The binder covers a surface built from strands, their connecting loops and one face of a helix. The strands display histidines and a tryptophan, with acidic residues nearby, while the helix offers several hydrophobic side chains. This surface belongs to a HicB-like antitoxin domain-containing protein from the Bacteroidota/Chlorobiota group.

Target sequence: MQNMFTFKIEPDEGEFHSWIPELPGCHTHGKTVAEAMQNLKDAMRLYLEVELEKNIAEQALEFVA

Starting antibody Fv: VH: QVQLQQSGAELVKPGASVKLSCKASGYDFTDFAINWVRQRPEQGLEWIGWILALNGKTQYNEKFKGKATLTTDTSSSTAYMQLSRLTSEDSAVYFCARIKPYDGLAYWGQGTLVTVSA VL: DIVMTQSPATLSVTPGDRVSLSCRASQSVYNYLHWYQQKSHESPRLLIKYASSRASGIPSRFSGSGSGSDFTLSINSVEPEDVGVYYCQNDLLGIITFGAGTKLELK

Predicted starting complex, target first:
């Protein structure tokens, strides 16, 4: 299974900021590289969970019609 | 240093189209989407959509589908927005903006004034 | 479709006043809520990120609070240069919605 997401990180203001270019709303930070990467994984999980919940709700509305 | 430099003001007639540009510098253009925001006179900010040069993907505010078309030219690090079938309701300042990770939309262009007048 | 509702629409103040600006989301945006200041004839400037964190260079008189669907921007001692319009904005799932803004003006 191909990994379709790119994990990026840069130093900023004495810490690290991280983001996923393919998911423009998915970005976070950490005091270390490892923390910023772990926090990014957590942010991605939330993003995908919210997206899935939204899609299921929209499909349920179409099904009732 | 991240900068977004927008094209100059446009004066156009109703029914015409216009293509606005936003030239990015100071970062890898493919790393971040370019967002577009409209502000009509004495009104608030309206998000139009974003485009990601990395893969050409776009997301539009449904209100602007059919009105706005977003494109990029990666070789010049420039994002474009074409506005079609202009009316007086399209007279506004149009901004481009980019996220800064963990900061929301922290980088803004200076805005481009579009005036649609008969 | 997430609707952001800001109140009041206009707030007339005297320098030194403590003020609070409200932003309510029609559904939870978690902490994906940001505040911007826009002065006359300028681009918006990021003030508060993720509901409560000040952006770089923002004076400490600005603070944000809230989560989920109810958010507040506070200015604990308004200065004349704070005149402008303040927008809240969510970006849940990269889909952006702005509030209509609160205009802050001097009496």
């Amino acid at each position: 299974m191909q990994n379709m997401f790119t994990f990026k990180i840069e130093p900023d203001e004495g810490e690290f900021h991280s983001w996923i270019p393919e998911l423009p709303g998915c970005h976070t930070h950490g005091k270390t590289v490892a923390e910023a990467m772990q926090n990014l994984k957590d942010a991605m999980r939330l993003y995908l969970e919210v997206e899935l919940e939204k899609n299921i709700a929209e499909q349920a509305l179409e099904f009732v019609a | 240093q991240v900068q977004l430099q927008q094209s100059g003001a446009e004066l156009v007639k109703p029914g015409a189209s216009v293509k606005l540009s936003c030239k990015a510098s100071g970062y890898d253009f493919t790393d971040f989407a370019i967002n577009w925001v409209r502000q009509r006179p004495e009104q608030g900010l309206e998000w139009i959509g974003w485009i990601l040069a990395l893969n050409g993907k776009t997301q539009y505010n449904e209100k602007f589908k059919g009105k706005a078309t977003l494109t990029t030219d990666t070789s010049s690090s420039t994002a474009y927005m074409q506005l079609s079938r202009l009316t007086s309701e399209d007279s506004a300042v149009y901004f481009c903006a980019r996220i800064k990770p963990y900061d929301g939309l922290a980088y803004w262009g200076q805005g481009t004034l579009v005036t649609v007048s008969a | 479709d997430i609707v952001m509702t800001q109140s009041p629409a206009t707030l007339s103040v005297t320098p030194g006043d403590r003020v609070s600006l409200s932003c309510r989301a029609s559904q939870s945006v978690y902490n994906y809520l940001h505040w911007y200041q826009q002065k006359s004839h300028e681009s918006p400037r990021l003030l508060i990120k993720y509901a409560s964190s000040r952006a770089s260079g923002i004076p400490s008189r600005f603070s944000g609070s809230g989560s989920g669907s109810d958010f507040t921007l506070s200015i604990n001692s308004v200065e004349p240069e704070d005149v402008g319009v303040y927008y809240c904005q969510n970006d849940l799932l990269g889909i952006i919605t702005f509030g209509a803004g609160t205009k802050l003006e001097l009496k």

Binder residues are marked VH or VL and numbered sequentially along each chain, not by an antibody scheme; unmarked residues are the target's. All structures and binding outcomes here are computed rather than measured. Each variant is made from, and compared with, the best design so far, called the baseline.

## Variant 1: VH P101H

VH Pro101, in CDR-H3, rests on Trp19 and makes a backbone hydrogen bond to His17. P101H is flagged as probably far looser than the baseline in the prediction. No reliable bound arrangement emerges, which suggests that the loop depends on proline's compact, rigid ring.

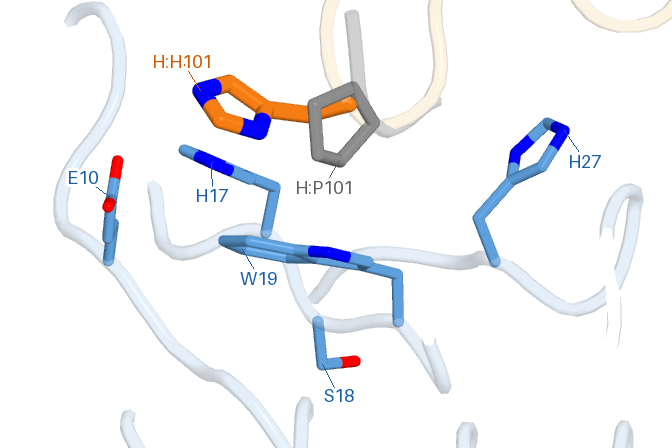
VH P101H, with the old side chain in gray, the new one in orange, and target residues including His17, Trp19 and His27 in blue. Dashes in these pictures mark polar contacts in a single prediction; some don't hold up in repeat predictions, and the text doesn't count them.

## Variant 2: VL S56D

VL Ser56, in CDR-L2, hydrogen-bonds to Glu13. For the S56D variant, predicted affinity stays about level, and the baseline is kept. Aspartate puts a negative charge beside Glu13, but the repulsion seems to cost little, perhaps because water screens it.

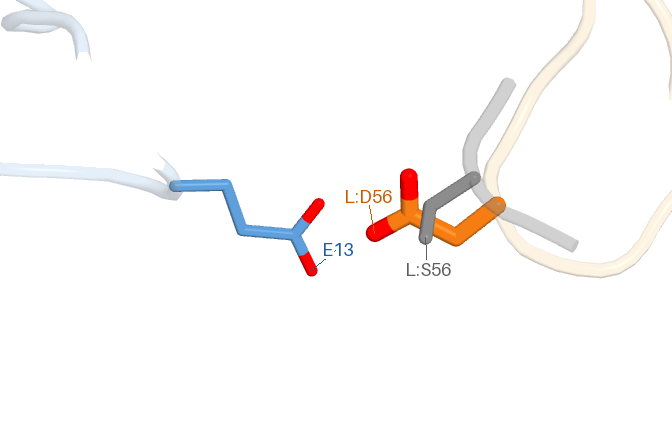
VL S56D beside target Glu13.

## Variant 3: VH K100N

VH Lys100, in CDR-H3, forms salt bridges with Asp12 and Glu13. With K100N, modelled binding comes out far weaker than for the baseline. The complex cannot be placed with confidence. A short, neutral asparagine probably lacks the reach or the charge that suits this acidic patch.

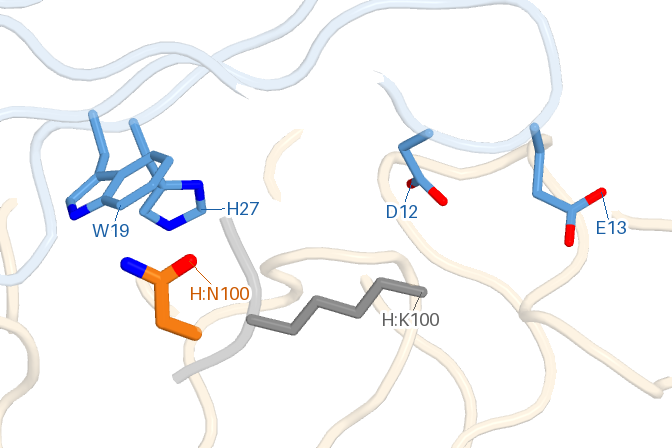
VH K100N with target Asp12, Glu13, Trp19 and His27.

## Variant 4: VH I99T

VH Ile99, also in CDR-H3, lies against His27. The computed affinity of the I99T variant comes out far behind the baseline. No dependable pose is found; the smaller, more polar threonine may fail to support the histidine ring or the binder's own loop.

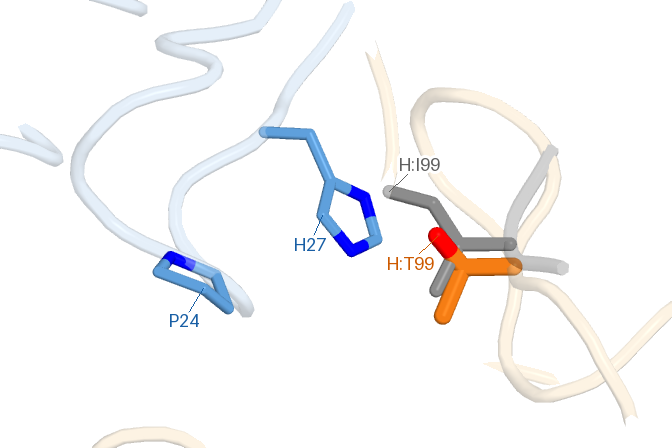
VH I99T near target Pro24 and His27.

## Variant 5: VH N55R

VH Asn55, in CDR-H2, only grazes Glu22. With N55R in place, the binder is predicted to bind worse. Arginine forms a salt bridge with Glu22 and a hydrogen bond to Thr6, but VH Leu54 loses its contact with Glu22. The new polar bonds may not repay that loss and the cost of ordering a long side chain.

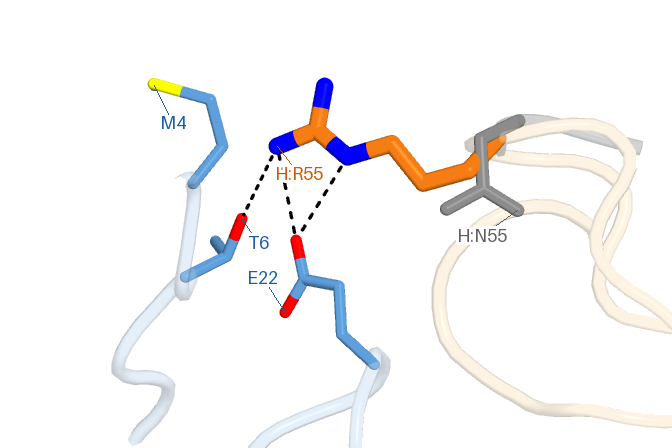
VH N55R with target Met4, Thr6 and Glu22.

## Variant 6: VL L93W

VL Leu93, in CDR-L3, meets the helix at Tyr47, Val50 and Glu51, with a backbone hydrogen bond to Tyr47. The prediction flags L93W as probably much looser than the baseline. It yields no convincing complex, possibly because tryptophan is too bulky to fit against the helix.

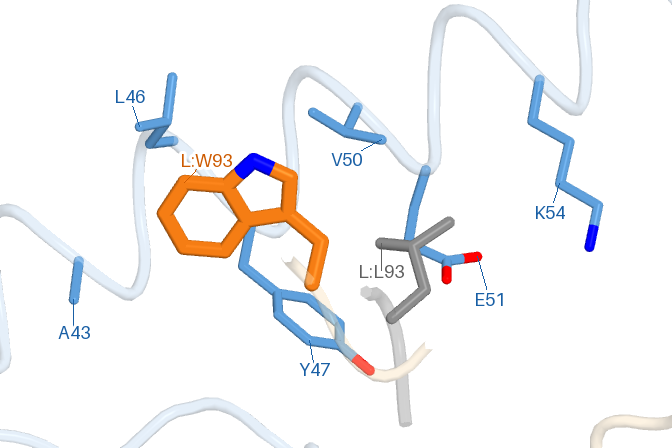
VL L93W and target helix residues including Tyr47, Val50 and Glu51.

## Variant 7: VL Y50W

VL Tyr50, in CDR-L2, leans on His27 and hydrogen-bonds to both its side chain and its backbone. For the Y50W variant, predicted affinity rises, making it the new baseline. Tryptophan gives up those hydrogen bonds but stays against His27, so a broad aromatic face appears more useful here than a hydroxyl.

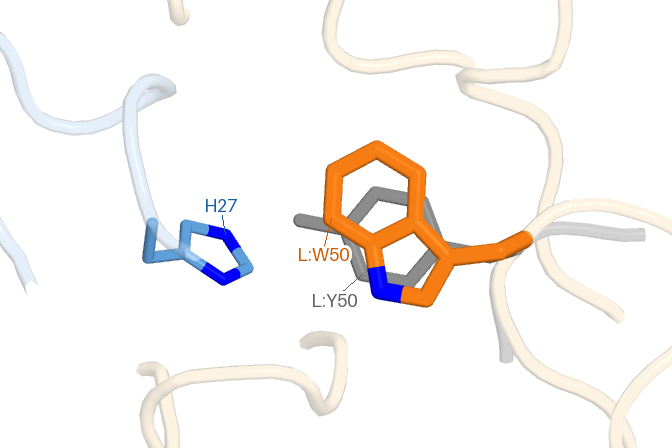
VL Y50W beside target His27.

## Variant 8: VH L54K

VH Leu54, in CDR-H2, sits against Glu22. With L54K, computed binding comes out weaker, and leucine stays. Lysine touches Glu22 without forming a salt bridge, so it may sacrifice hydrophobic packing for no electrostatic return.

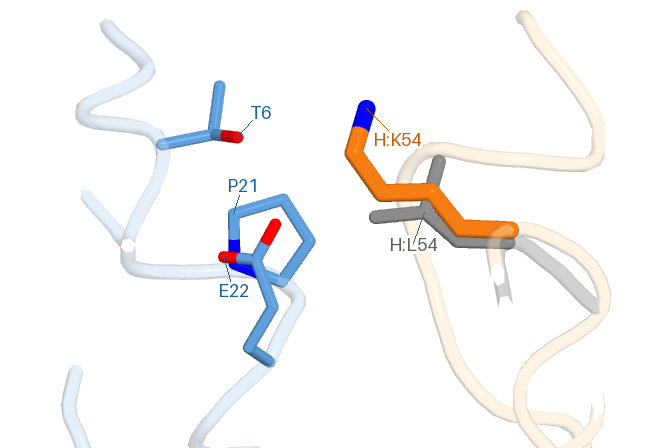
VH L54K with target Thr6, Pro21 and Glu22.

## Variant 9: VL L93A

VL Leu93 still contacts Tyr47, Val50 and Glu51. The predicted affinity of the L93A variant comes out ahead, and the substitution is carried forward.

Alanine still touches Tyr47 and Val50, though the Glu51 contact and backbone hydrogen bond go. Elsewhere, VH Leu52 reaches Pro24, VH Lys100 pairs with Glu13, and VH Asp103 nears that same acid, while VL Tyr30 leaves Val50 and VL Ser56 leaves Glu13. Taken with the tryptophan result, this suggests that a small side chain lets the whole Fv settle differently.

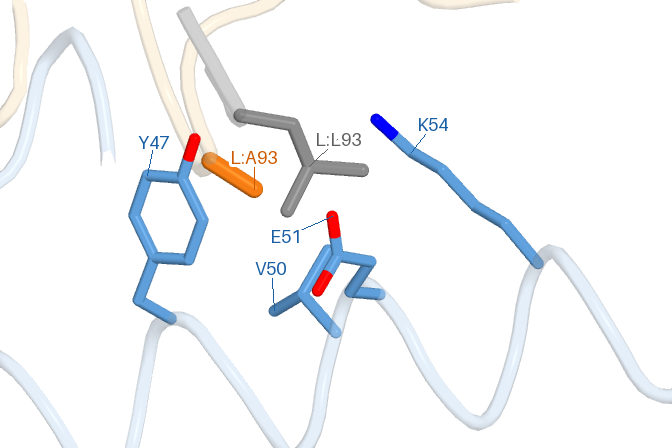
VL L93A facing target Tyr47, Val50, Glu51 and Lys54.

## Variant 10: VH F32H and D103H

VH Phe32, in CDR-H1, contacts Trp19. VH Asp103, in CDR-H3, makes a backbone hydrogen bond to His27 and lies near the like-charged Glu13. With both histidines in place, the modelled binder plausibly binds better and becomes the baseline.

VH His32 keeps the Trp19 contact, and VH His103 hydrogen-bonds to Glu13. VL Tyr32 and VL Asp91 gain hydrogen bonds to His27, although CDR-H3 loses contacts, including the salt bridge from VH Lys100 to Glu13. Relief of charge repulsion is a reasonable explanation, but neither substitution is tested alone.

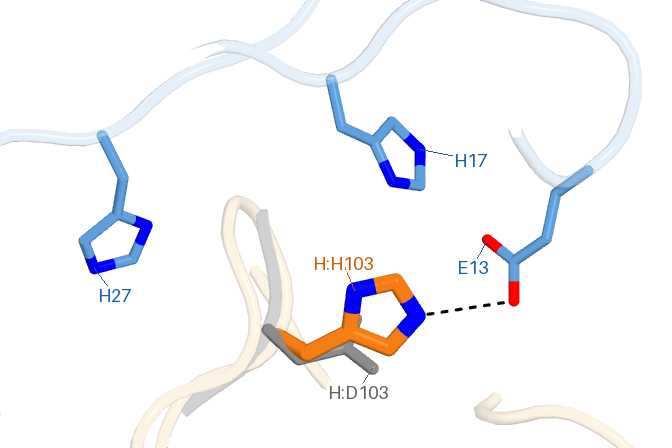
VH D103H with target Glu13, His17 and His27.

## Variant 11: VH L54K with VL L33F, K49H and S53T

VH Leu54 touches Pro21 and Glu22, and the framework residue VL Lys49 forms a salt bridge with Glu13. VL Leu33 in CDR-L1 and VL Ser53 in CDR-L2 have no lasting target contact. The combination is flagged as probably tighter in the prediction, and all four substitutions enter the baseline.

VH Lys54 now forms a salt bridge with Glu22, while none of the new VL residues steadily touches the target. VH Lys100 trades its Asp12 salt bridge for packing against His17, VH Pro101 regains its backbone bond to His17, and VH His103 releases Glu13. Since L54K alone is unfavorable on an earlier baseline, its effect may depend on context, or the VL changes may supply the gain indirectly.

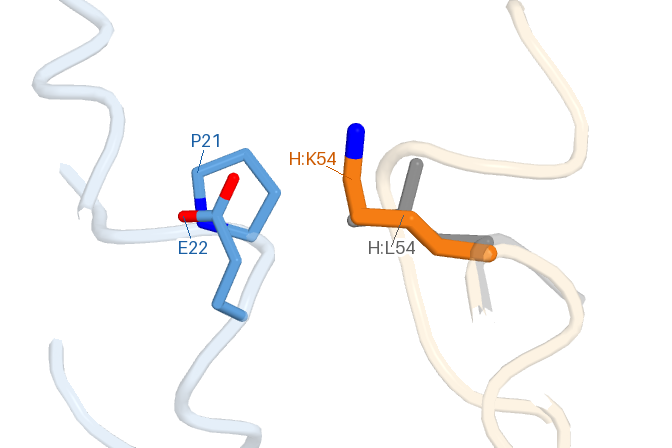
VH L54K beside target Pro21 and Glu22.

## Variant 12: VH L52M, K100T, P101Q and H103N

VH Leu52, in CDR-H2, covers Glu22 and Pro24. In CDR-H3, VH Lys100 touches His17, VH Pro101 touches His17, Trp19 and His27, and VH His103 hydrogen-bonds to Asp12. For this variant, predicted affinity falls far below the baseline.

Methionine preserves leucine's contacts, but the new CDR-H3 residues abandon Asp12, His17 and Trp19 for Gly25 and His27. VH Tyr102 and VL Tyr32 also lose hydrogen bonds to His27. A displaced CDR-H3 is the likely cause, though no single substitution can be blamed.

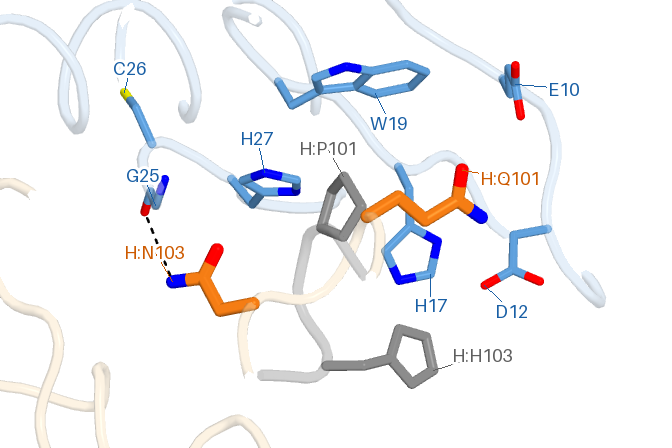
VH P101Q and H103N among target residues including Asp12, His17, Trp19, Gly25 and His27.

## Variant 13: VH L52E with VL A93K

VH Leu52 lies against Glu22 and Pro24, and VL Ala93 against Tyr47 and Val50. With L52E and A93K, modelled binding comes out much weaker than for the baseline. No trustworthy pose results. Glutamate may repel Glu22, lysine may crowd the helix, or both.

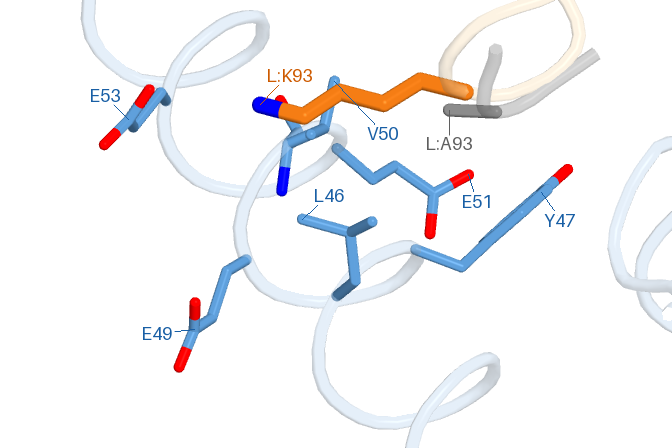
VL A93K laid onto the earlier design's pose, near target residues including Tyr47, Val50 and Glu51.

## Variant 14: VH H32Y, W50F and P101N with VL Y30W

VH His32 contacts Trp19, VH Trp50 in CDR-H2 contacts Pro24, and VH Pro101 spans His17, Trp19 and His27. VL Tyr30, in CDR-L1, meets Leu46. The computed affinity of this variant comes out far behind the baseline.

VH Phe50 and VL Trp30 keep their partners, and VH Asn101 hydrogen-bonds to His17 and His27. However, VH positions 31, 32 and 101 all lose Trp19. Uncovering that ring may explain the drop, which fits the other proline replacements without isolating this one.

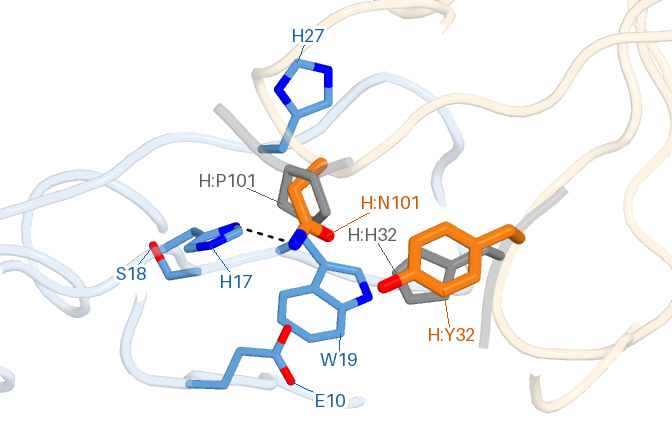
VH P101N and H32Y with target residues including His17, Trp19 and His27.

## Variant 15: VH D31I

VH Asp31, in CDR-H1, forms a salt bridge with Lys8 and meets Trp19 through packing and a backbone hydrogen bond. With D31I in place, the binder is expected to bind about as well, and the baseline stands. Isoleucine keeps both Trp19 interactions and adds Pro21. That may offset losing the salt bridge and the contact between VH Pro101 and His27.

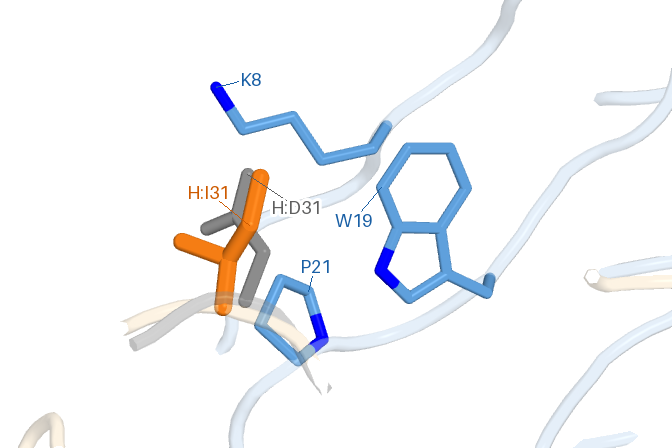
VH D31I with target Lys8, Trp19 and Pro21.

## Variant 16: VH H32F with VL W50Y

Both substitutions restore starting residues. VH His32 touches Trp19, while VL Trp50 now spans His27, Thr28 and His29 and hydrogen-bonds to His29. The prediction flags the pair as probably looser than the baseline.

Phenylalanine keeps Trp19, but tyrosine engages only His27, recovering its hydrogen bonds there. VH Lys100 and VH Pro101 also stop packing against His17. The narrower VL contact probably contributes, in line with variant 7, while the share of H32F is unknown.

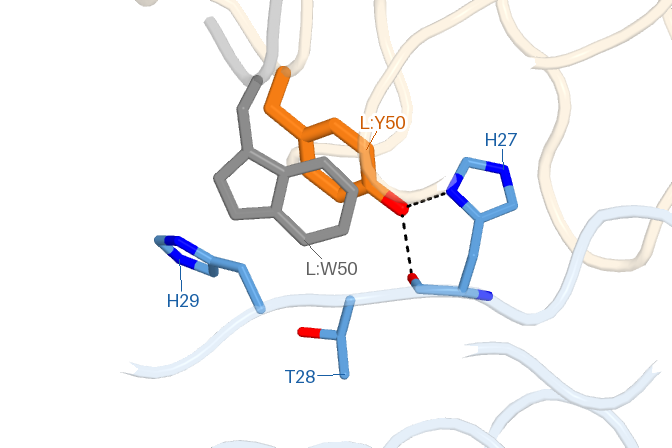
VL W50Y beside target His27, Thr28 and His29.

## Variant 17: VL Y32R

VL Tyr32, in CDR-L1, rests on His27 and hydrogen-bonds to its backbone. For the Y32R variant, predicted affinity stays roughly level, so tyrosine remains. Arginine loses the packing but keeps the hydrogen bond, and VL Leu92 gains contact with Val50. The aromatic ring therefore seems dispensable.

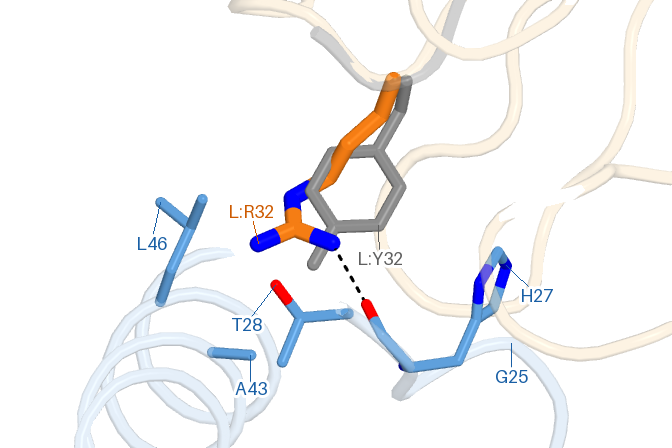
VL Y32R with target residues including His27, Thr28 and Leu46.

## What the predictions favor

The best design is variant 11, predicted to bind far better than the start and modelled with a confident interface. It carries VH F32H, L54K and D103H, together with VL L33F, K49H, Y50W, S53T and L93A.

Final sequence: VH: QVQLQQSGAELVKPGASVKLSCKASGYDFTDHAINWVRQRPEQGLEWIGWILAKNGKTQYNEKFKGKATLTTDTSSSTAYMQLSRLTSEDSAVYFCARIKPYHGLAYWGQGTLVTVSA VL: DIVMTQSPATLSVTPGDRVSLSCRASQSVYNYFHWYQQKSHESPRLLIHWASTRASGIPSRFSGSGSGSDFTLSINSVEPEDVGVYYCQNDLAGIITFGAGTKLELK

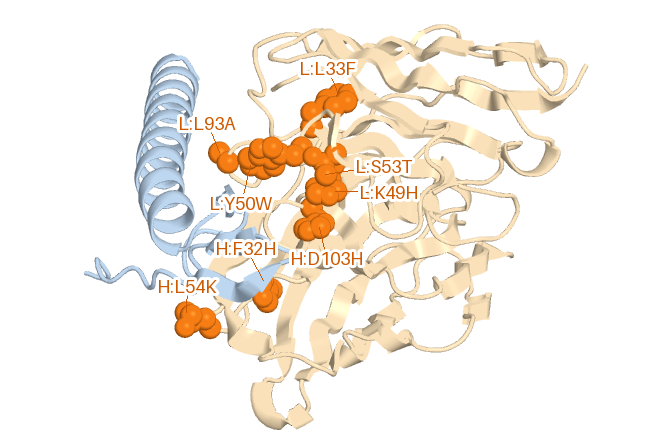
The whole final complex, with the target in pale blue, the binder in pale orange, and side chains that differ from the start as orange spheres.

The predictions favor a binder that covers His17, Trp19 and His27 with a well-preserved CDR-H3: hydrophobic isoleucine at VH 99, long lysine at VH 100 and rigid proline at VH 101, with VH Tyr102 bonding to His27 through the backbone. The clearest individual gains come from a broad aromatic ring at VL 50, beside His27, and a small side chain at VL 93, against the helix.

Histidines at VH 32 and 103, facing Trp19 and the acidic patch, and lysine at VH 54, facing Glu22, are supported only in combination. VH 31, VL 32 and VL 56 each tolerate a marked change in chemistry.

The predictions disfavor the tested replacements at VH 99 to 101, bulk at VL 93, arginine at VH 55 and changes that uncover Trp19. An acid at VH 52 is also suspect. Across this surface, they appear to reward close fit more consistently than an added hydrogen bond or salt bridge.